Binder swaps in a minibinder against a Prevotellaceae TPR domain protein

The target is a TPR domain protein from Prevotellaceae.

Target sequence: MKWRTFFIGLCLLLTVPCHAQKTEDATQLGMALDYFQSGKYHECGLILQRLDKQYKLNPRFRAYLGICLYYDWDYQQAAALLDEVIPQLTAFSPQERSVYYWADAESHFHLNEYDAALPLYQQQLTLCQENERADAYYKIGIIMMSRENWLGALDNLQNALVYYRKYQPSQESRISQIRNMITGVCEKLR

Starting binder: EEDLLYDESDEEKVNKILEESGVSGGDISRKRIQLYAAIIKEKIYRQLRNSKNPEKVYDQLFPNQ

Structure prediction before any mutation:
């Protein structure tokens, strides 16, 4: 294991004590949490990424960084980080864990990594509330279509339609799209 | 470590806020994690404010690699 020194040249100055740096980094963490609360994921991610390089951050803040990377469209880094951190979140509530599973699945999906995305969406379904299920069923349906698993696609797309109609009836475009997909899947099943 | 987790009363607060806000669909997940972050920030500030040894809190937040 190699030791990494972040202050090779600067450590010789002896003008920045370790607790003074951690006091400043706590202020920075507070700013990052404010950015996260406000949906300013790029700004939050810049701070958390720097802190993650310097410290062994609590898995919670690494999970937040994964969310920031996902919303910043950095799907490769988001997937890599969330894959690593999610197993460390067993103390978190099911509802919170489901958000990280969703972001991880979405990141893999955007990378066309459907074999990785599928079990993550399925985990999300076991953990989320009913009003959060529709998007996962929809994405699983797409994955099943890509595998030419027409029965699996039909099952998941029908579930997506049920939950969109119940909890997101204003999503008329998505509902219409799913109905068209179901029609196409049924034609394959003939 | 306890300062970076939340309990059942915190979870109930989040669920109540989400229910009362009328948020549904994809926005629920985003709002949920934002509410958790607000709770975590408040717990950190409270711990720092009440601690007789804030350096110990900083060391818990920022362990070396």
């Amino acid at each position: 294991m190699k030791w990494r020194t972040f202050f090779i040249g600067l450590c010789l100055l002896l003008t920045v004590p370790c607790h003074a740096q951690k006091t400043e980094d706590a202020t920075q963490l507070g700013m990052a949490l404010d950015y996260f609360q406000s949906g300013k994921y790029h700004e939050c991610g810049l701070i958390l990424q720097r802190l993650d390089k310097q410290y062994k951050l609590n898995p919670r803040f690494r999970a937040y960084l994964g969310i920031c990377l996902y919303y910043d469209w950095d799907y490769q880094q988001a997937a890599a980080l969330l894959d690593e951190v999610i197993p460390q979140l067993t103390a978190f509530s099911p509802q919170e864990r489901s958000v990280y599973y969703w972001a991880d699945a979405e990141s893999h999906f955007h990378l066309n990594e459907y074999d990785a995305a599928l079990p993550l969406y399925q985990q999300q379904l076991t953990l989320c509330q009913e009003n959060e299920r529709a998007d996962a069923y929809y994405k699983i349906g797409i994955i099943m279509m890509s595998r030419e698993n027409w029965l699996g696609a039909l099952d998941n797309l029908q579930n997506a339609l049920v939950y969109y109609r119940k909890y997101q009836p204003s999503q008329e475009s998505r509902i219409s799209q799913i109905r068209n997909m179901i029609t196409g899947v049924c034609e394959k099943l003939r | 470590e306890e300062d970076l987790l939340y309990d059942e009363s915190d979870e109930e607060k989040v669920n109540k806020i989400l229910e009362e806000s009328g948020v549904s669909g994809g926005d629920i997940s985003r709002k949920r994690i934002q509410l958790y972050a607000a709770i975590i920030k408040e717990k950190i500030y409270r711990q720092l404010r009440n601690s007789k040894n804030p350096e110990k809190v900083y060391d818990q937040l920022f362990p070396n690699q």

All structures and binding effects here are computed rather than measured, and may be mistaken.

The first mutant is A38E/Y45F/F62H. Binder A38 and Y45 only graze the target, while loop residue F62 nestles among target K22, D25, A26, L29, L51, Y55 and L57. Introduced into the starting design, the swaps produce a large predicted loss in binding. E38 and F45 gain some packing, but H62 keeps only target Y55, probably because histidine is too polar for this leucine-lined site. The start remains the parent, the best design so far.

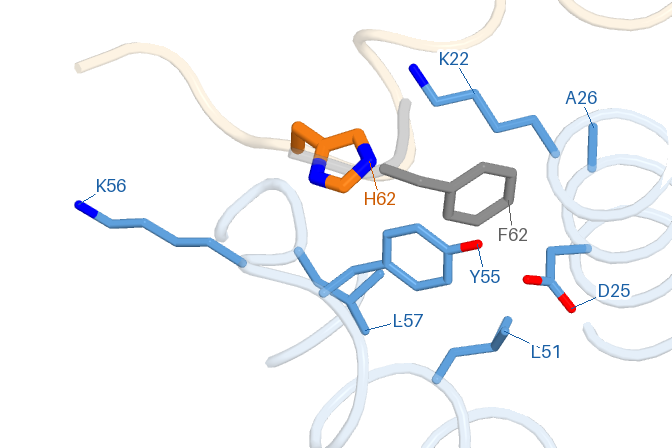
F62H, old side chain in gray and new in orange, with target residues including K22, L51, Y55 and L57 in blue. In every panel, a dashed line is a polar contact in that particular model; the discussion ignores those that don't recur across predictions.

R32Q/Y36E/A37L alters binder helix 2, where R32 bonds to target Q129 and E132, Y36 lies against target E96, and A37 meets target F36 and Y64. Incorporating the swaps is predicted to reduce affinity sharply. L37 adds packing, but Q32 loses the E132 salt bridge and E36 sits beside E96. This acidic patch likely disfavors a more negative binder.

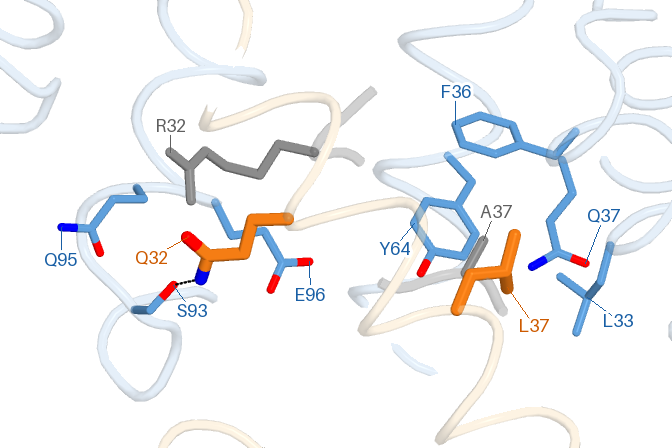
A37L and R32Q with target F36, Y64, S93 and Q95.

Y6Q/A37L repeats the helix swap and replaces binder loop residue Y6, which rests on target R60 and hydrogen-bonds to S93 and E96. With this pair, affinity is expected to decrease. Q6 touches only target F92, while L37 adds target L33. Either the lost tyrosine contacts or the larger leucine could be responsible.

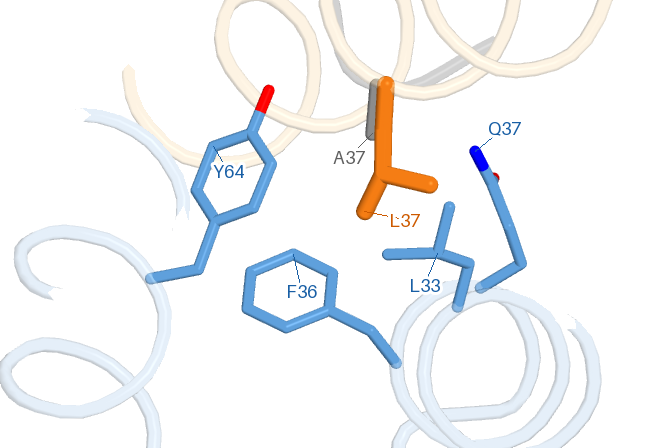
A37L with target L33, F36, Q37 and Y64.

K41H/I44F/F62N changes binder K41, salt-bridged to target D34, along with the lightly engaged I44 and the well-packed F62. The mutant performs far worse than the parent in prediction. F44 gains packing on target L29, G30 and L33, but H41 loses the salt bridge and N62 hardly reaches the target. Vacating the phenylalanine site is again a likely cost.

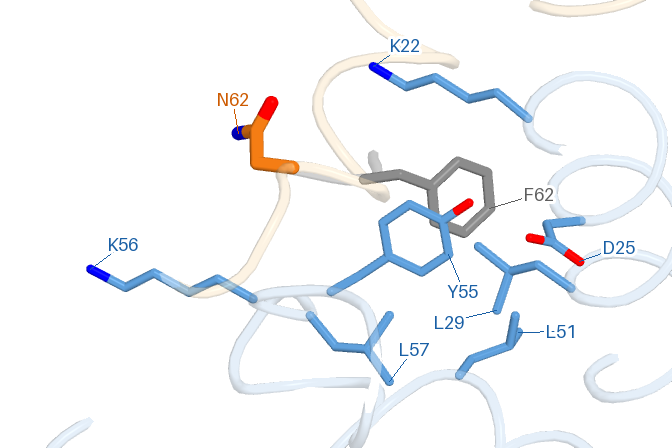
F62N with target L29, L51, Y55 and L57.

S24G/G25S/I40K changes two peripheral binder loop residues and I40, which leans on target R60 and F61. Introduced into the parent, it produces essentially no net change in modelled binding. S25 picks up target N131, and K40 lies against the like-charged R60. Small gains elsewhere may offset that repulsion.

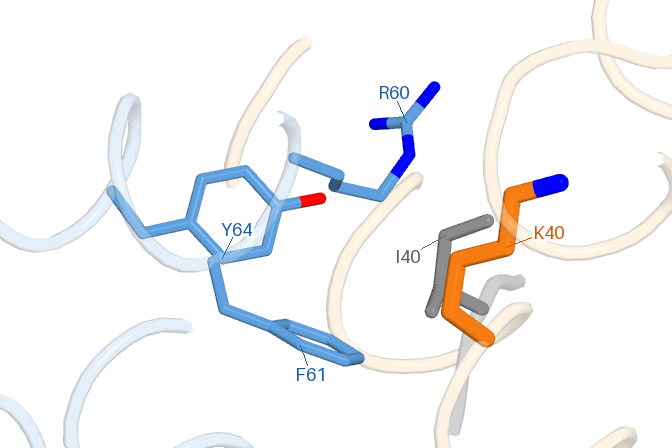
I40K with target R60, F61 and Y64.

R32L/I33A/K41I replaces both salt-bridging residues of binder helix 2 and I33, which contacts target F36, I67 and V99. Incorporating it is predicted to reduce affinity. L32 and I41 still pack but cannot pair with the target's acids, and A33 reaches only F36. Lost charge pairing and poorer hydrophobic filling may both contribute.

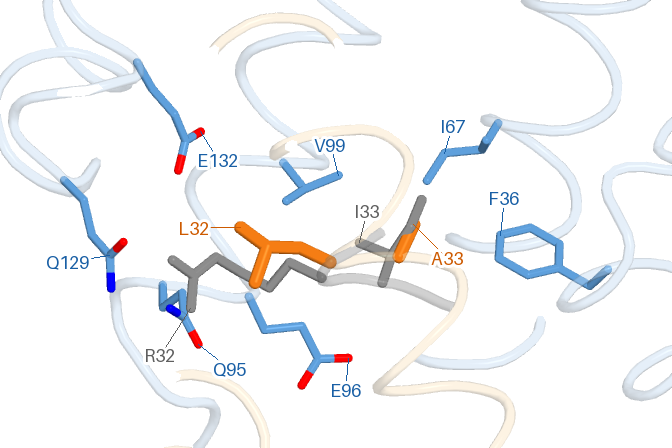
R32L and I33A with target F36, I67, V99 and E132.

Y58K/P63L lies near the binder's C-terminus, where Y58 covers target K22, T23 and A26, and P63 shares a backbone hydrogen bond with target K56. With these swaps, affinity is expected to fall. K58 bonds to T23 but leaves A26, and L63 shifts to target L57, N58 and P59 without the backbone bond. The tail seems less well anchored.

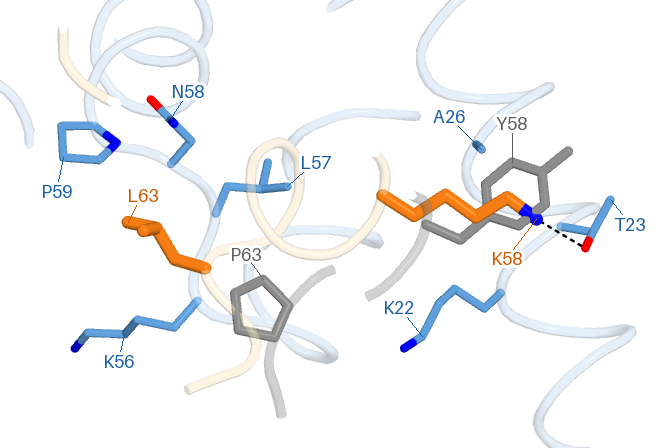
Y58K and P63L with target K22, T23, K56 and N58.

Y6R/I33F/K41F replaces the binder residues facing target E96, the F36/I67 pocket and D34, respectively. The mutant is predicted to perform far worse than the parent. No reliable bound arrangement emerges, so contacts cannot explain the loss.

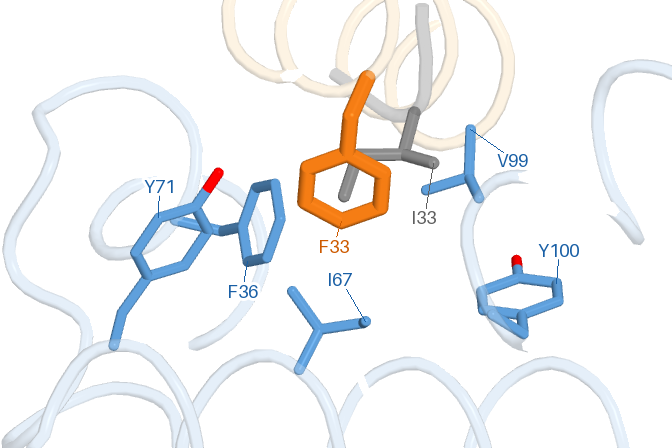
I33F with target F36, I67, Y71, V99 and Y100.

L4I/I40F/K41R changes binder L4 and I40, both against target R60 and F61, and the lysine paired with target D34. Introduced into the parent, it produces a large computed loss in binding. I4 disengages, F40 adds target L33, and R41 keeps the salt bridge. These contacts do not readily account for so large a drop.

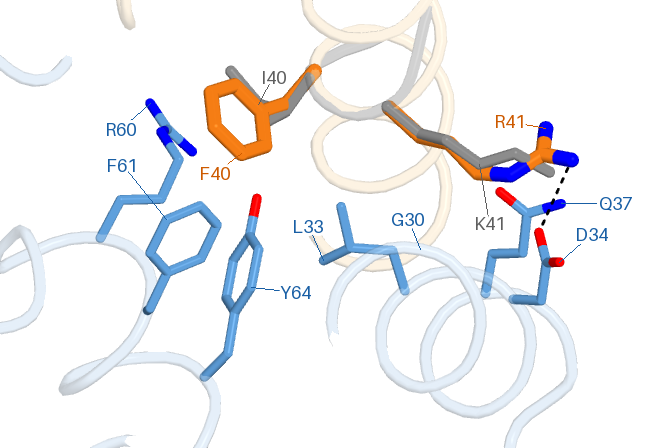
K41R and I40F with target L33, D34, R60 and F61.

L4F/Q65S alters both ends of the binder: L4 contacts target N58, R60 and F61, and Q65 bonds to the backbone of target D52 and Y55. Incorporating it is expected to reduce affinity. F4 finds no stable contact as binder L5 takes over its site, and S65 loses the hydrogen bonds, perhaps because serine is too short.

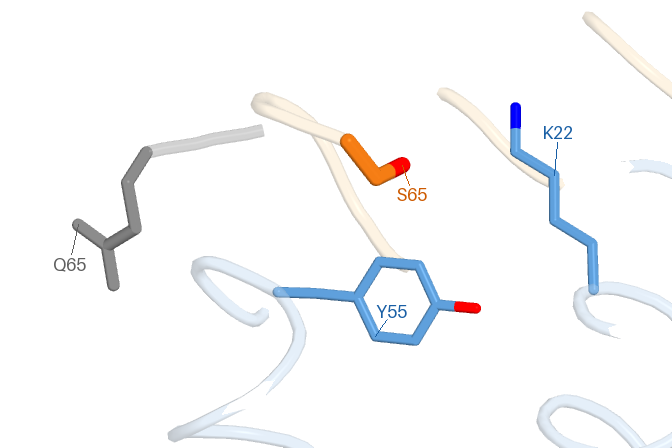
Q65S with target K22 and Y55, the old binder laid onto the new pose.

I33L/A38G reshapes the binder side chain against target F36, I67 and V99, and trims an alanine that brushes target Q37. With these swaps, affinity is predicted to increase. Binder L33 keeps those partners, adds target Y64 and Y100, and makes a backbone hydrogen bond to Y64, while G38 stays marginal. Leucine's branching probably fits this aromatic-rich pocket better, though the swaps are not tested apart. This mutant becomes the parent.

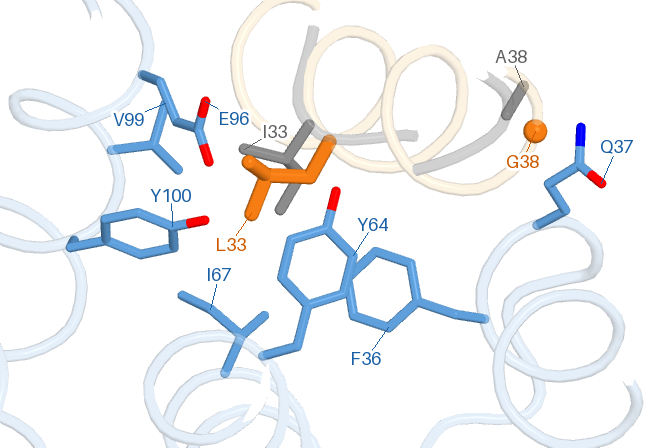
I33L and A38G with target F36, Q37, Y64, I67 and Y100.

In G26E/S29I/P63L, the outgoing binder G26 and P63 now only skim target D135 and K56, while S29 touches target V99 and bonds to E132. The mutant performs about on par with the parent in prediction. E26 stays peripheral, I29 trades its hydrogen bond for packing on target W102, and L63 bonds to the K56 backbone. Gains and losses may cancel, and the swaps are not kept.

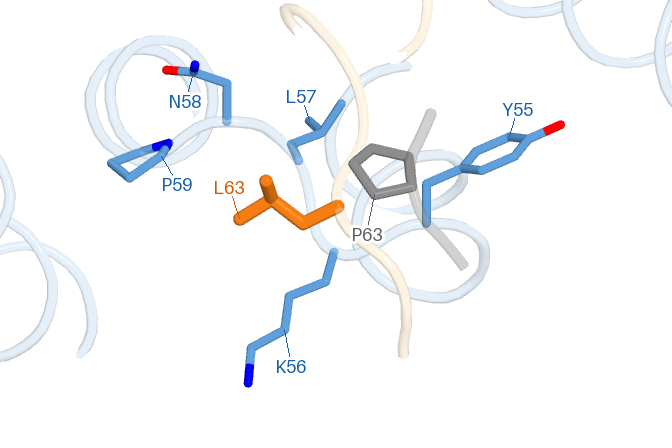
P63L with target Y55, K56, L57 and N58.

L5E/E11L/E55Y changes binder L5, now seated on target N58 and F61, binder E11, bonded to target S93, and binder E55, beside target H19. Introduced into the parent, it produces a predicted loss in binding. E5 gives up its packing for a salt bridge to target R60, L11 loses the S93 hydrogen bond, and the new tyrosine bonds to H19. The new polar contacts apparently fail to compensate.

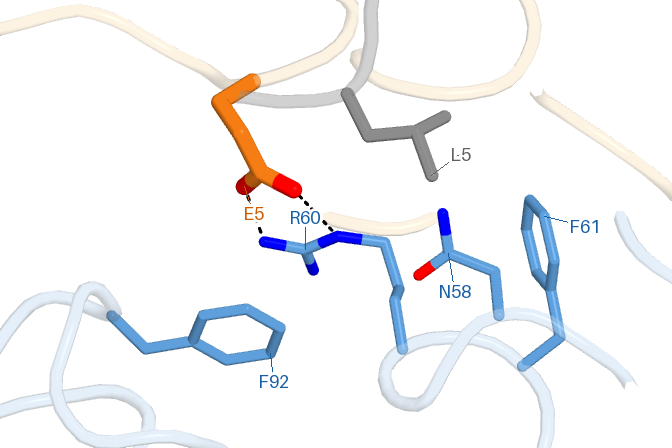
L5E with target N58, R60, F61 and F92.

L5N/I40H replaces two hydrophobic binder residues that both touch target F61. Incorporating it is predicted to reduce affinity. N5 moves to target A91, and H40 hydrogen-bonds to target R60. Neither covers F61, suggesting that this ring prefers nonpolar neighbors.

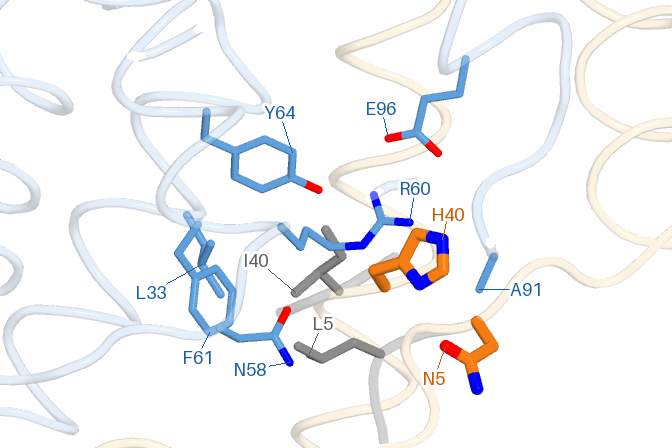
I40H and L5N with target R60, F61 and A91.

A37W/K41H enlarges binder A37, next to target L33 and F36, and replaces the lysine bridging to target D34. With these swaps, affinity is expected to stay roughly put. W37 reaches further, to target A32, C44, L48, F61 and Y64, while H41 loses the salt bridge. Extra burial may balance the lost charge pair, and the parent is unchanged.

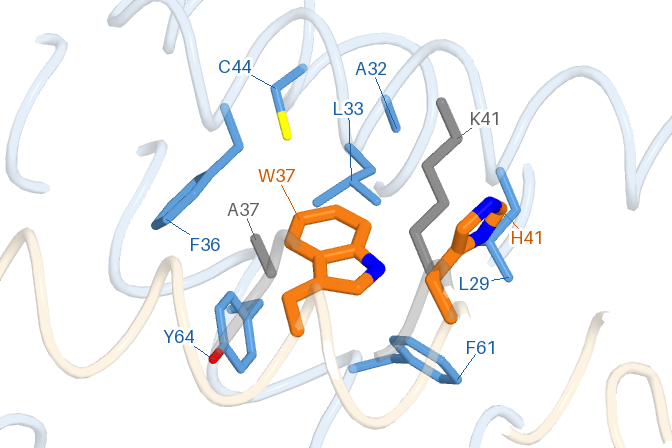
A37W and K41H with target L33, F36, C44, F61 and Y64.

L4I/G26E/P63L changes binder L4, which has no lasting contact in this parent, and G26 and P63, at the fringes of target D135 and K56. The mutant is predicted to perform better than the parent, and replaces it. I4 remains free, E26 rests on target W102, and L63 lies against target K56 and N58 with a backbone bond to K56. Firmer edges may explain the gain, but context matters, since G26E/P63L gives no advantage alongside S29I.

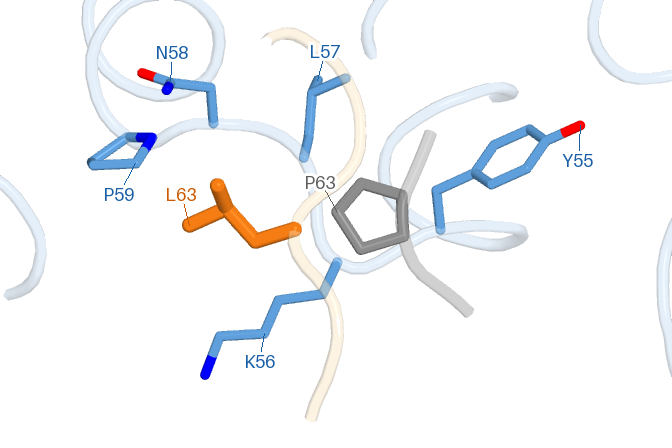
P63L with target K56, L57, N58 and P59.

S24T/L61I changes binder S24, bonded to the backbone of target Y167, and L61 in helix 3, which contacts target A26, L29 and F61. Introduced into the parent, it produces a large loss in modelled binding. T24 loses the bond, I61 leaves A26, and binder L33 loses target Y64. Both new side chains branch close to the backbone, which may disturb the fit despite their similar chemistry.

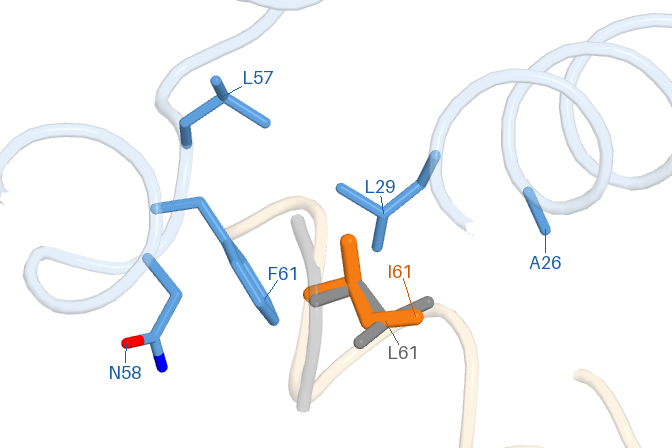
L61I with target A26, L29, N58 and F61.

I40Y/F62Q/L63Y changes binder I40, on target L33, R60 and F61, and the binder pair F62 and L63, which lie along target Y55 to N58. Incorporating it is expected to reduce affinity. Y40 bonds to target R60 and E96, but Q62 retains only L57 of its old partners, adding a bond to the N58 backbone, and Y63 detaches. Lost tail packing probably outweighs the new hydrogen bonds.

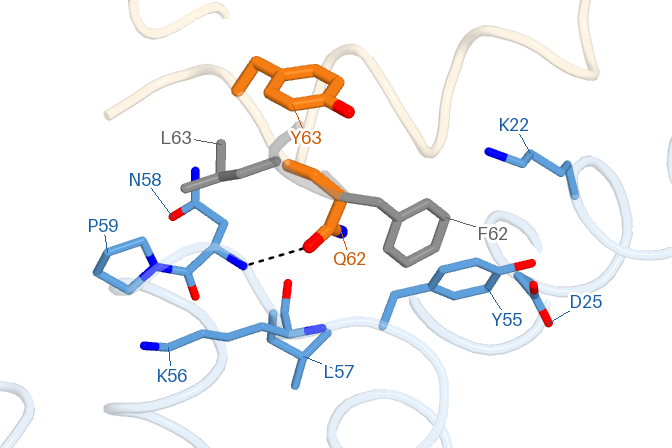
F62Q and L63Y with target D25, Y55, K56, L57 and N58.

The best design overall carries L4I/G26E/I33L/A38G/P63L. It is predicted to bind far better than the start, with a confidently modelled interface.

Final binder: EEDILYDESDEEKVNKILEESGVSGEDISRKRLQLYAGIIKEKIYRQLRNSKNPEKVYDQLFLNQ

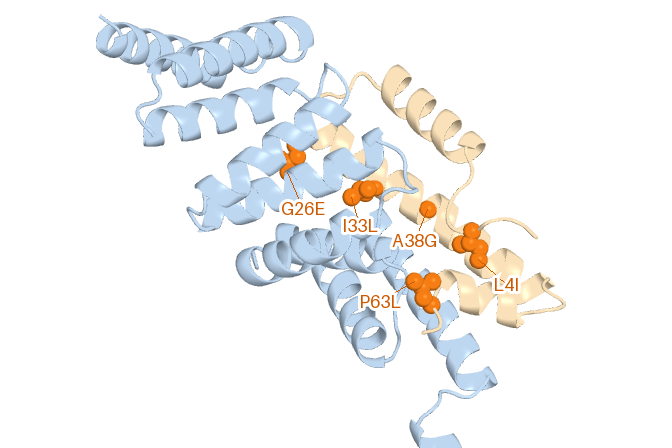
The final complex, target in pale blue and binder in pale orange, with side chains that differ from the start as orange spheres.

The predictions favor a binder whose helix 2 lays nonpolar side chains along the target's hydrophobic surface: leucine at 33 among target F36, Y64, I67, V99 and Y100, and isoleucine at 40 near target F61, which binder L5 also covers. Alanine serves at 37, though tryptophan is tolerated alongside K41H. Around this core, they favor binder S29 and R32 near target E132 and Q129, Q34 bonded to target Y41, and K41 paired with target D34. Toward the C-terminus, they favor aromatic residues at binder 58 and 62 and leucine at 61, with L63 and the distant E26 favored in some combinations only.

Since every mutant combines swaps, single-position lessons remain inferences. The predictions argue against polar residues at binder 5 and 62, replacing Y6 or R32, alanine or phenylalanine at 33, and added negative charge beside target E96. Even swaps as conservative as S24T/L61I can carry a large predicted cost.